# Designing a minibinder against a DUF2383 domain-containing protein

The target was a DUF2383 domain-containing protein.

Target sequence: METKTTSVLNELIEINNDRIAGFEKAIADIKDENVDLKEIFQRYAAQSRENSQELSALVGAEGGEVETGTSVSGSLHRAWIDVKSVFGGNTRESILSEAERGEDAIKKAYRDALEDPELSSNAREIIGRQQSGVNAAHDEVKVLRDASK

Starting binder sequence: SEEEEKERLEKMKELAKEIQERVFAAAEKKAKELGISEKTVKDLMKIVYEEFEERLDEADGVTPEQVDKITEILANAYAEILYEERAKLLAQ

Computed backbone of the complex, before any changes:
């Protein structure tokens, strides 16, 4: 039976899966002049992979069904990356702008999850720790995007 | 000038609408092949429209040839989403 805690955990698993797919897509499209971004984005994808694994373990421990997919919005976001390449939009600013848009989304999802009063104390502790890494990644992308202008 | 920027924005909105209409037509055709309801297609297309509107100003200088490519990319992505939605419906 799905509880409020497992529902919140699965929402965060889904957005971490979106984040993994989004950064892997971005890495695949990066050209030589932005190769430094590949290592940075690989780190963020790895962070989300660890987040998703940890959250999945919690869902499984509570007898819930673990989310394995990505969202419709995430799929369209990745298609939009391809659309921007048609415009010649693979500039450093464009790449970082799309990354920041994705980071804004996951930052909000973690904040919303922690504001839920029905979240179990164990899940709250884990989500709170993951939030620190998500916020740091968001701030790093914002700095990089601001510098690219 | 402010007038030139206003005209550019209007052209971009017309382009977005054209792309949306072509993507929607392709999605309707695919949905009929897959047996997906028109309501589901319309709901998903609303998300596509909202995403494109949010990024309209980034499409500066789009040519008619680029319209064709953009439409193809979005139609393919939407087809993949339709396959995923059908799989979810069949699993219920």
């Amino acid at each position: 039976m799905e509880t409020k805690t497992t529902s919140v955990l699965n929402e965060l698993i889904e957005i971490n899966n979106d984040r993994i797919a989004g950064f892997e897509k971005a890495i695949a499209d990066i050209k030589d002049e932005n190769v430094d971004l590949k290592e940075i984005f690989q780190r963020y994808a790895a962070q989300s992979r660890e987040n998703s694994q940890e959250l999945s373990a919690l869902v499984g421990a509570e007898g819930g069904e673990v989310e394995t997919g990505t969202s419709v919005s995430g799929s369209l976001h990745r298609a939009w990356i391809d659309v921007k390449s048609v415009f010649g939009g693979n500039t450093r600013e464009s790449i970082l702008s799309e990354a920041e848009r994705g980071e804004d989304a996951i930052k909000k999802a973690y904040r919303d999850a922690l504001e839920d009063p029905e979240l179990s104390s164990n899940a709250r502790e884990i989500i709170g720790r993951q939030q620190s890494g998500v916020n740091a990644a968001h701030d790093e992308v914002k700095v990089l995007r601001d510098a690219s202008k | 000038s402010e007038e030139e920027e206003k005209e550019r924005l209007e052209k971009m909105k017309e382009l977005a609408k054209e792309i949306q209409e072509r993507v929607f037509a392709a999605a309707e055709k695919k949905a009929k092949e897959l047996g997906i309801s028109e309501k589901t297609v319309k709901d998903l297309m609303k998300i596509v429209y909202e995403e494109f509107e949010e990024r309209l100003d980034e499409a500066d200088g789009v040519t008619p040839e680029q319209v064709d490519k953009i439409t193809e990319i979005l139609a393919n992505a939407y087809a993949e989403i339709l396959y995923e939605e059908r799989a979810k419906l069949l699993a219920q």

All structures and effects on binding described here were computed, not measured.

## Binder helix 3 and the preceding loop

The first candidate, I70F in binder helix 3, was predicted to bind more weakly than its parent, the best design so far. I70 had rested against target V83, V86 and F87, whereas the variant could not be placed reliably on the target. The rigid ring may have been too bulky for this hydrophobic patch, and I70 was kept.

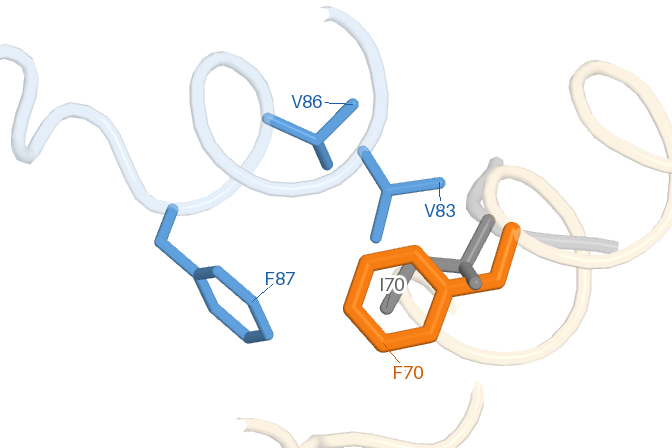
I70F beside target V83, V86 and F87, with the old side chain in gray, the new one in orange and target residues in blue. In every panel, a dashed line is a polar contact in that particular model; some don't hold up in repeat predictions, and the text doesn't count them.

One turn along the helix, I73H was computed to be unfavorable. The parent's isoleucine lay against target D82 and V83, but histidine gave no dependable model of the complex. A polar ring was perhaps a poor substitute for an aliphatic group next to the valine.

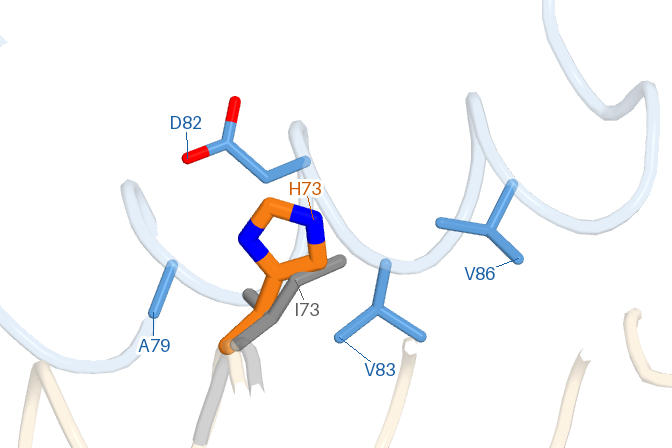
I73H with target A79, D82, V83 and V86.

With I73Q at the same position, predicted binding was reduced. Again the binding geometry was uncertain. Glutamine is flexible and has no ring, so the two results together suggested a need for nonpolar surface beside target V83. I73 stayed.

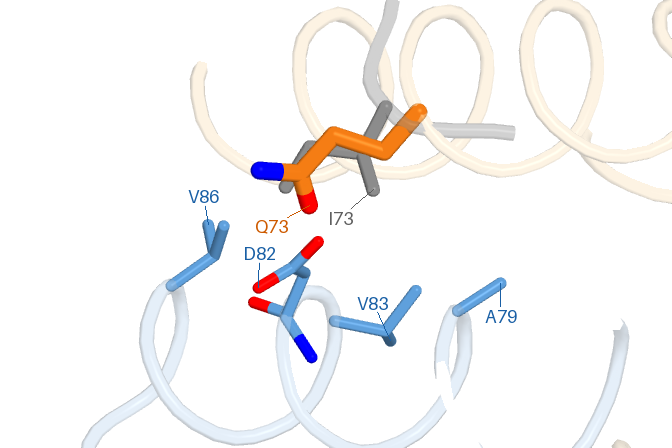
I73Q with target A79, D82, V83 and V86.

E84H, farther along helix 3, was predicted to be harmful. The glutamate had only grazed target S75, and the variant yielded no trustworthy complex. So marginal a contact did not explain the loss, and the parent was retained.

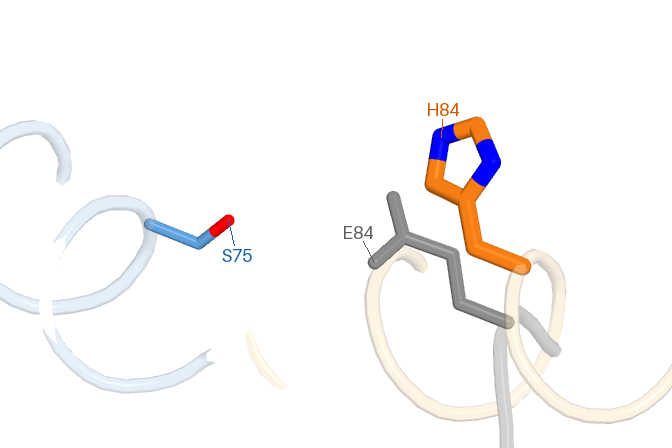
E84H near target S75.

For Y78M, also in helix 3, computed binding went up. The tyrosine had made no consistent contact with the target, while methionine just reached target L76. Elsewhere, binder A59 loosened its contact with target F87. A slimmer, flexible side chain may have fitted better beside the leucine, although the new contact was thin evidence. This candidate became the parent.

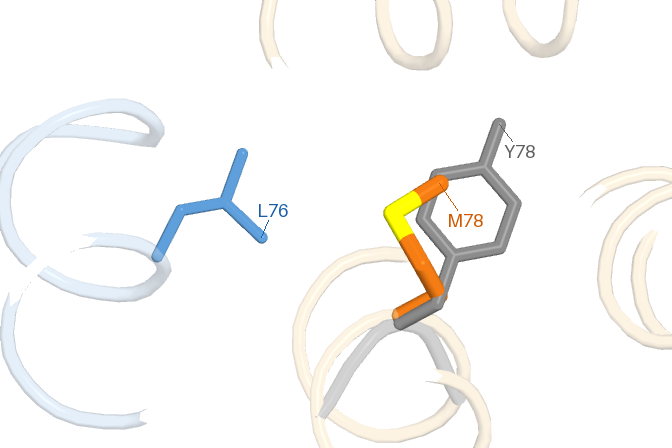
Y78M near target L76.

A59L, in the loop between binder helices 2 and 3, was computed to be favorable and was carried forward. Alanine and leucine each only brushed target F87, so direct contact did not account for the gain. However, binder E58 gained a hydrogen bond to target W80 and binder I73 met target A79, while binder Q66 lost contact with target F87. The larger loop residue may have adjusted how its neighbors sat.

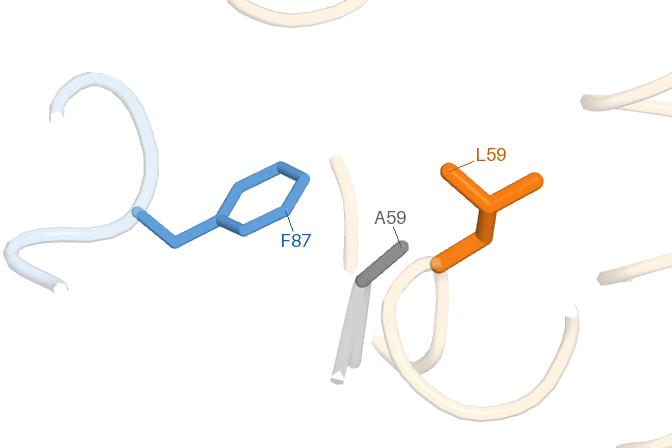
A59L near target F87.

## Binder helix 2 opposite target W80 and R101

With E58L in helix 2, predicted binding was greatly reduced. E58 had formed a hydrogen bond to target W80 and a salt bridge with target R101, and had touched target K84. Leucine lay against target W80, K84 and F87, and binder E51 gained contacts too, but both polar bonds from position 58 were gone. They were apparently worth more than the added packing, even though E58 sat near the like charge of target E98.

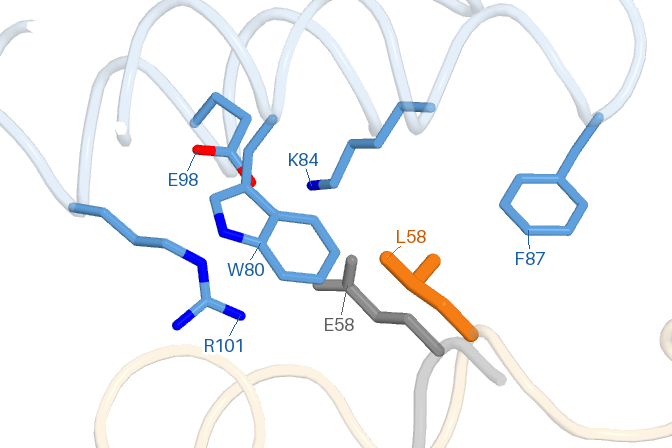
E58L among target W80, K84, F87, E98 and R101.

R55L, one turn earlier, was predicted to be very harmful. The arginine had leaned on target W80 and R101 and paired with target E98, despite the nearby positive charges of target K84 and R101. Leucine instead met target W80, V83 and F87. Binder I47 and V48 lost their respective contacts with target V72 and L76, and binder E58 lost its hydrogen bond. This suggested that R55 helped hold the whole helix in register.

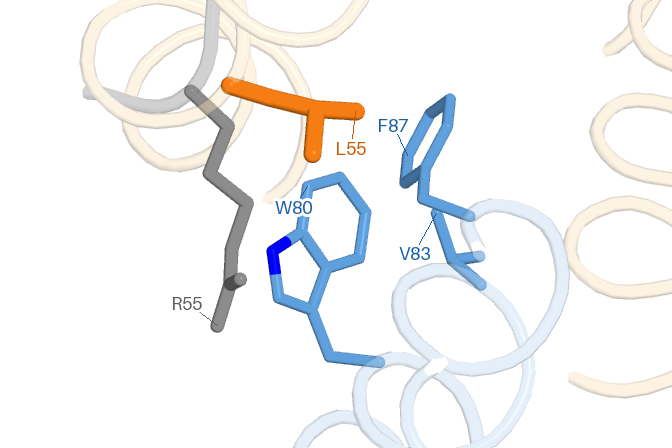
R55L with target W80, V83 and F87, the old binder being laid onto the new pose.

The E58F candidate was predicted to bind more weakly than the parent. Like leucine, phenylalanine contacted target W80, K84 and F87 but supplied neither the hydrogen bond nor the salt bridge. The penalty was smaller than for E58L, perhaps because the broad ring offered more compensation between the target's aromatic residues.

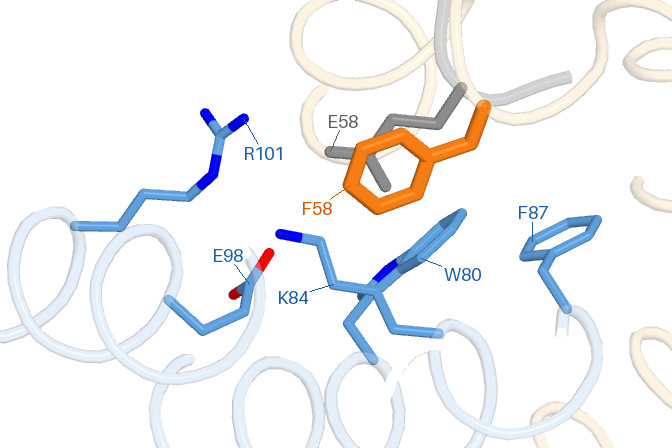
E58F among target W80, K84, F87, E98 and R101.

R55H sent computed binding down. Histidine stayed against target W80 and formed a hydrogen bond to it, which may explain why it cost less than leucine. Being shorter than arginine and mostly neutral, it did not pair with target E98, and the salt bridge from binder E58 to target R101 also disappeared. The parent kept both R55 and E58.

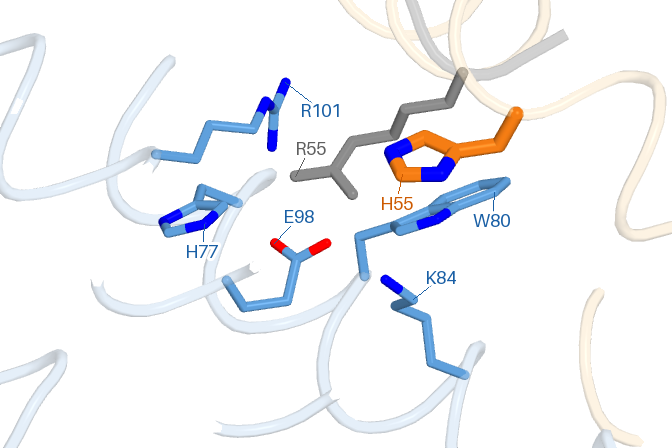
R55H among target H77, W80, K84, E98 and R101.

## Around target V72 and L76

The double replacement L44F+E51M in helix 2 was predicted to be helpful. F44 contacted target V72, as leucine had. E51 had only skimmed target S73, whereas methionine settled against target L76 and W80. In addition, binder R55 gained a hydrogen bond to target H77, binder E58 reached target F87, and binder M78 sat more firmly on target L76. Better cover of this hydrophobic surface was a plausible cause, but neither replacement was tested alone, so the credit could not be divided. Both entered the parent.

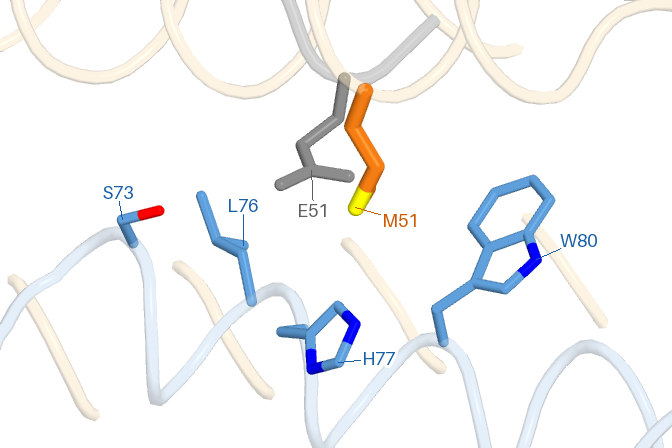
E51M with target S73, L76, H77 and W80.

In helix 3, I81M was computed to be unfavorable. Both side chains touched target V72, S75 and L76, but neighboring binder M78 lost its hold on target L76. The branched isoleucine may have supported this cluster better than a flexible methionine, and it was retained.

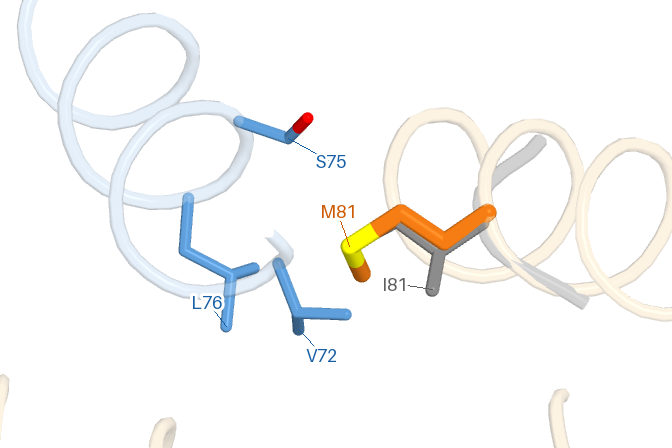
I81M with target V72, S75 and L76.

## The margins of the interface and the patch at target F87

K42E in helix 2 left predicted binding essentially unchanged. Neither lysine nor glutamate made lasting contact with the target, consistent with a tolerated charge reversal. Binder M78 slipped from target L76 here too, so that loss alone was unlikely to explain the I81M result. The replacement was not adopted.

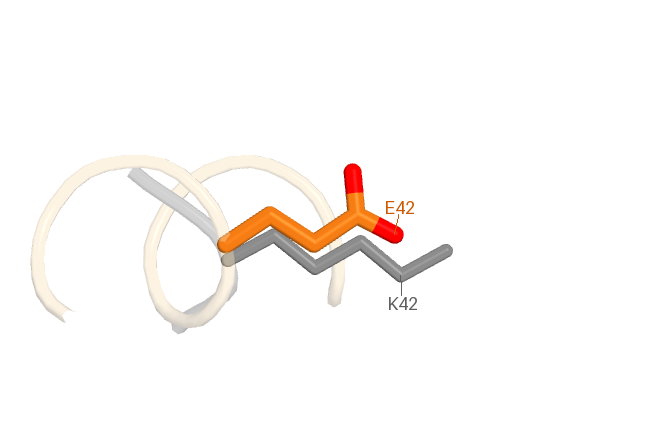
K42E, with no target residue close enough to be drawn.

With Q66R, early in helix 3, predicted binding was improved. Glutamine had touched target V86 and formed a hydrogen bond to its backbone. Arginine gave up that bond but extended across target V86 and F87. Binder L59 gained contacts with target W80 and F87, binder E58 traded target F87 for K84, and binder K69 and I70 left target V86. The long nonpolar stem of arginine, together with a better-seated loop, may have outweighed the losses. This candidate became the parent.

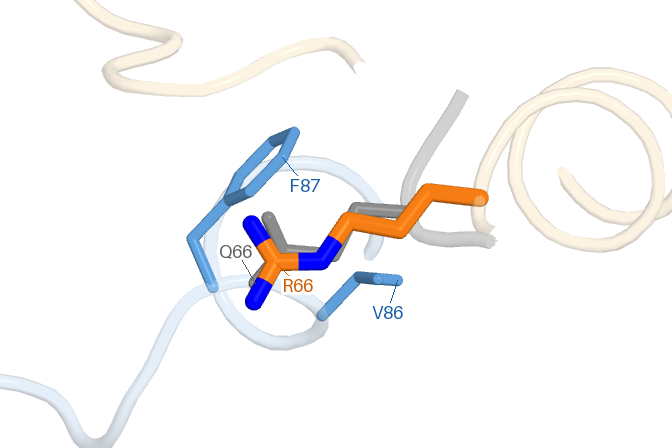
Q66R beside target V86 and F87.

K42E was then tried in the parent carrying R66, and computed binding went down. Position 42 still had no regular partner on the target. Elsewhere, binder M51 and R55 lost their contacts with target H77 and binder E58 eased away from target K84, while contacts appeared at target V86 and W80. The effect was presumably indirect, and the contacts did not reveal its cause. A replacement predicted to be harmless in one parent had not remained so in another, and K42 stayed.

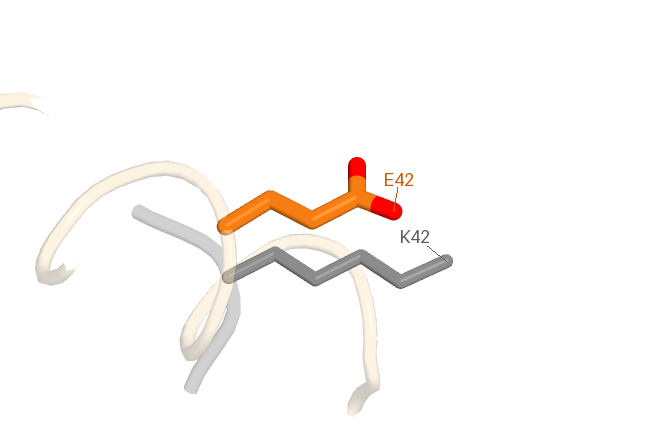
K42E, shown without target residues because none lay near enough.

The E58I+R66E candidate was predicted to bind far more weakly. Isoleucine touched target K84 and F87 but lacked the glutamate's salt bridges to target K84 and R101 and its hydrogen bond to target W80. E66 still lay against target V86 and F87, while binder L59 came away from target W80 and F87. The outcome agreed with the earlier replacements of E58, although the charge reversal at position 66 could also have contributed. Neither was kept.

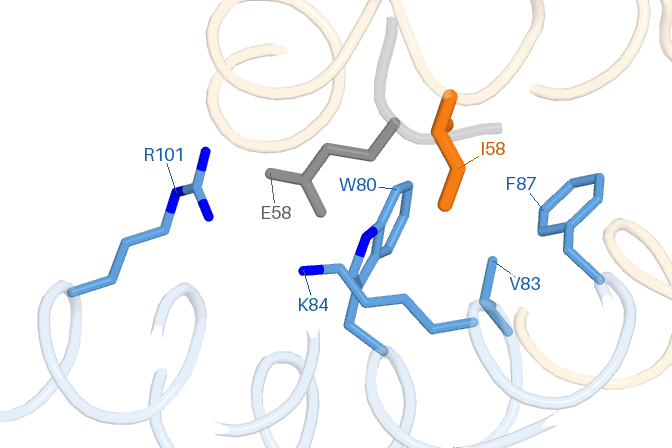
E58I among target W80, V83, K84, F87 and R101.

## Binder helix 3 beside target L76

M78W was predicted to be harmful. Tryptophan contacted target L76 just as methionine had, so the contacts alone gave no explanation. Since methionine had also outranked tyrosine here, the site seemed to suit a narrow, adaptable chain better than a large aromatic ring. M78 remained.

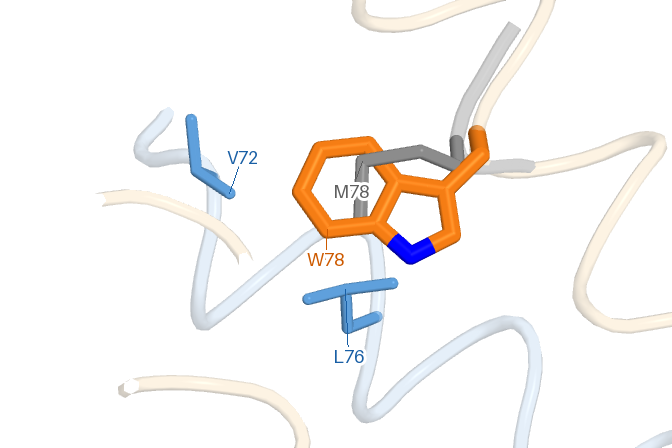
M78W with target V72 and L76.

## The interface as a whole

The best design carried L44F+E51M+A59L+Q66R+Y78M. It was predicted to bind much more tightly than the starting binder, and its interface was modelled with confidence.

Best binder sequence: SEEEEKERLEKMKELAKEIQERVFAAAEKKAKELGISEKTVKDFMKIVYEMFEERLDELDGVTPERVDKITEILANAMAEILYEERAKLLAQ

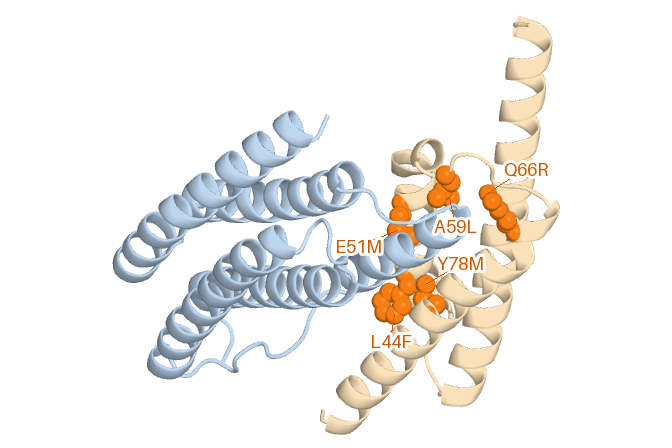
The whole final complex, with the target in pale blue, the binder in pale orange and the side chains that differ from the start as orange spheres.

The predictions favored a binder that covered the target's helical hydrophobic strip, from V72 and L76 through W80 and V83 to V86 and F87. On binder helix 3, this meant isoleucine at 70, 73 and 81, methionine at 78 and the long arginine at 66. Leucine was preferred to alanine at loop position 59. On helix 2, F44 and M51 were favored as a pair, alongside the nonpolar I47, V48 and F52, which were never varied.

The predictions also favored two charged binder residues beside that strip: R55, paired with target E98, and E58, paired with target K84 and R101 and hydrogen-bonded to target W80. The largest computed losses came in candidates that traded either one for an aliphatic residue, even when new packing appeared. The models likewise argued against polar residues at binder position 73, aromatic rings at 70 and 78, methionine at 81, histidine at 84 and, with R66 present, glutamate at 42.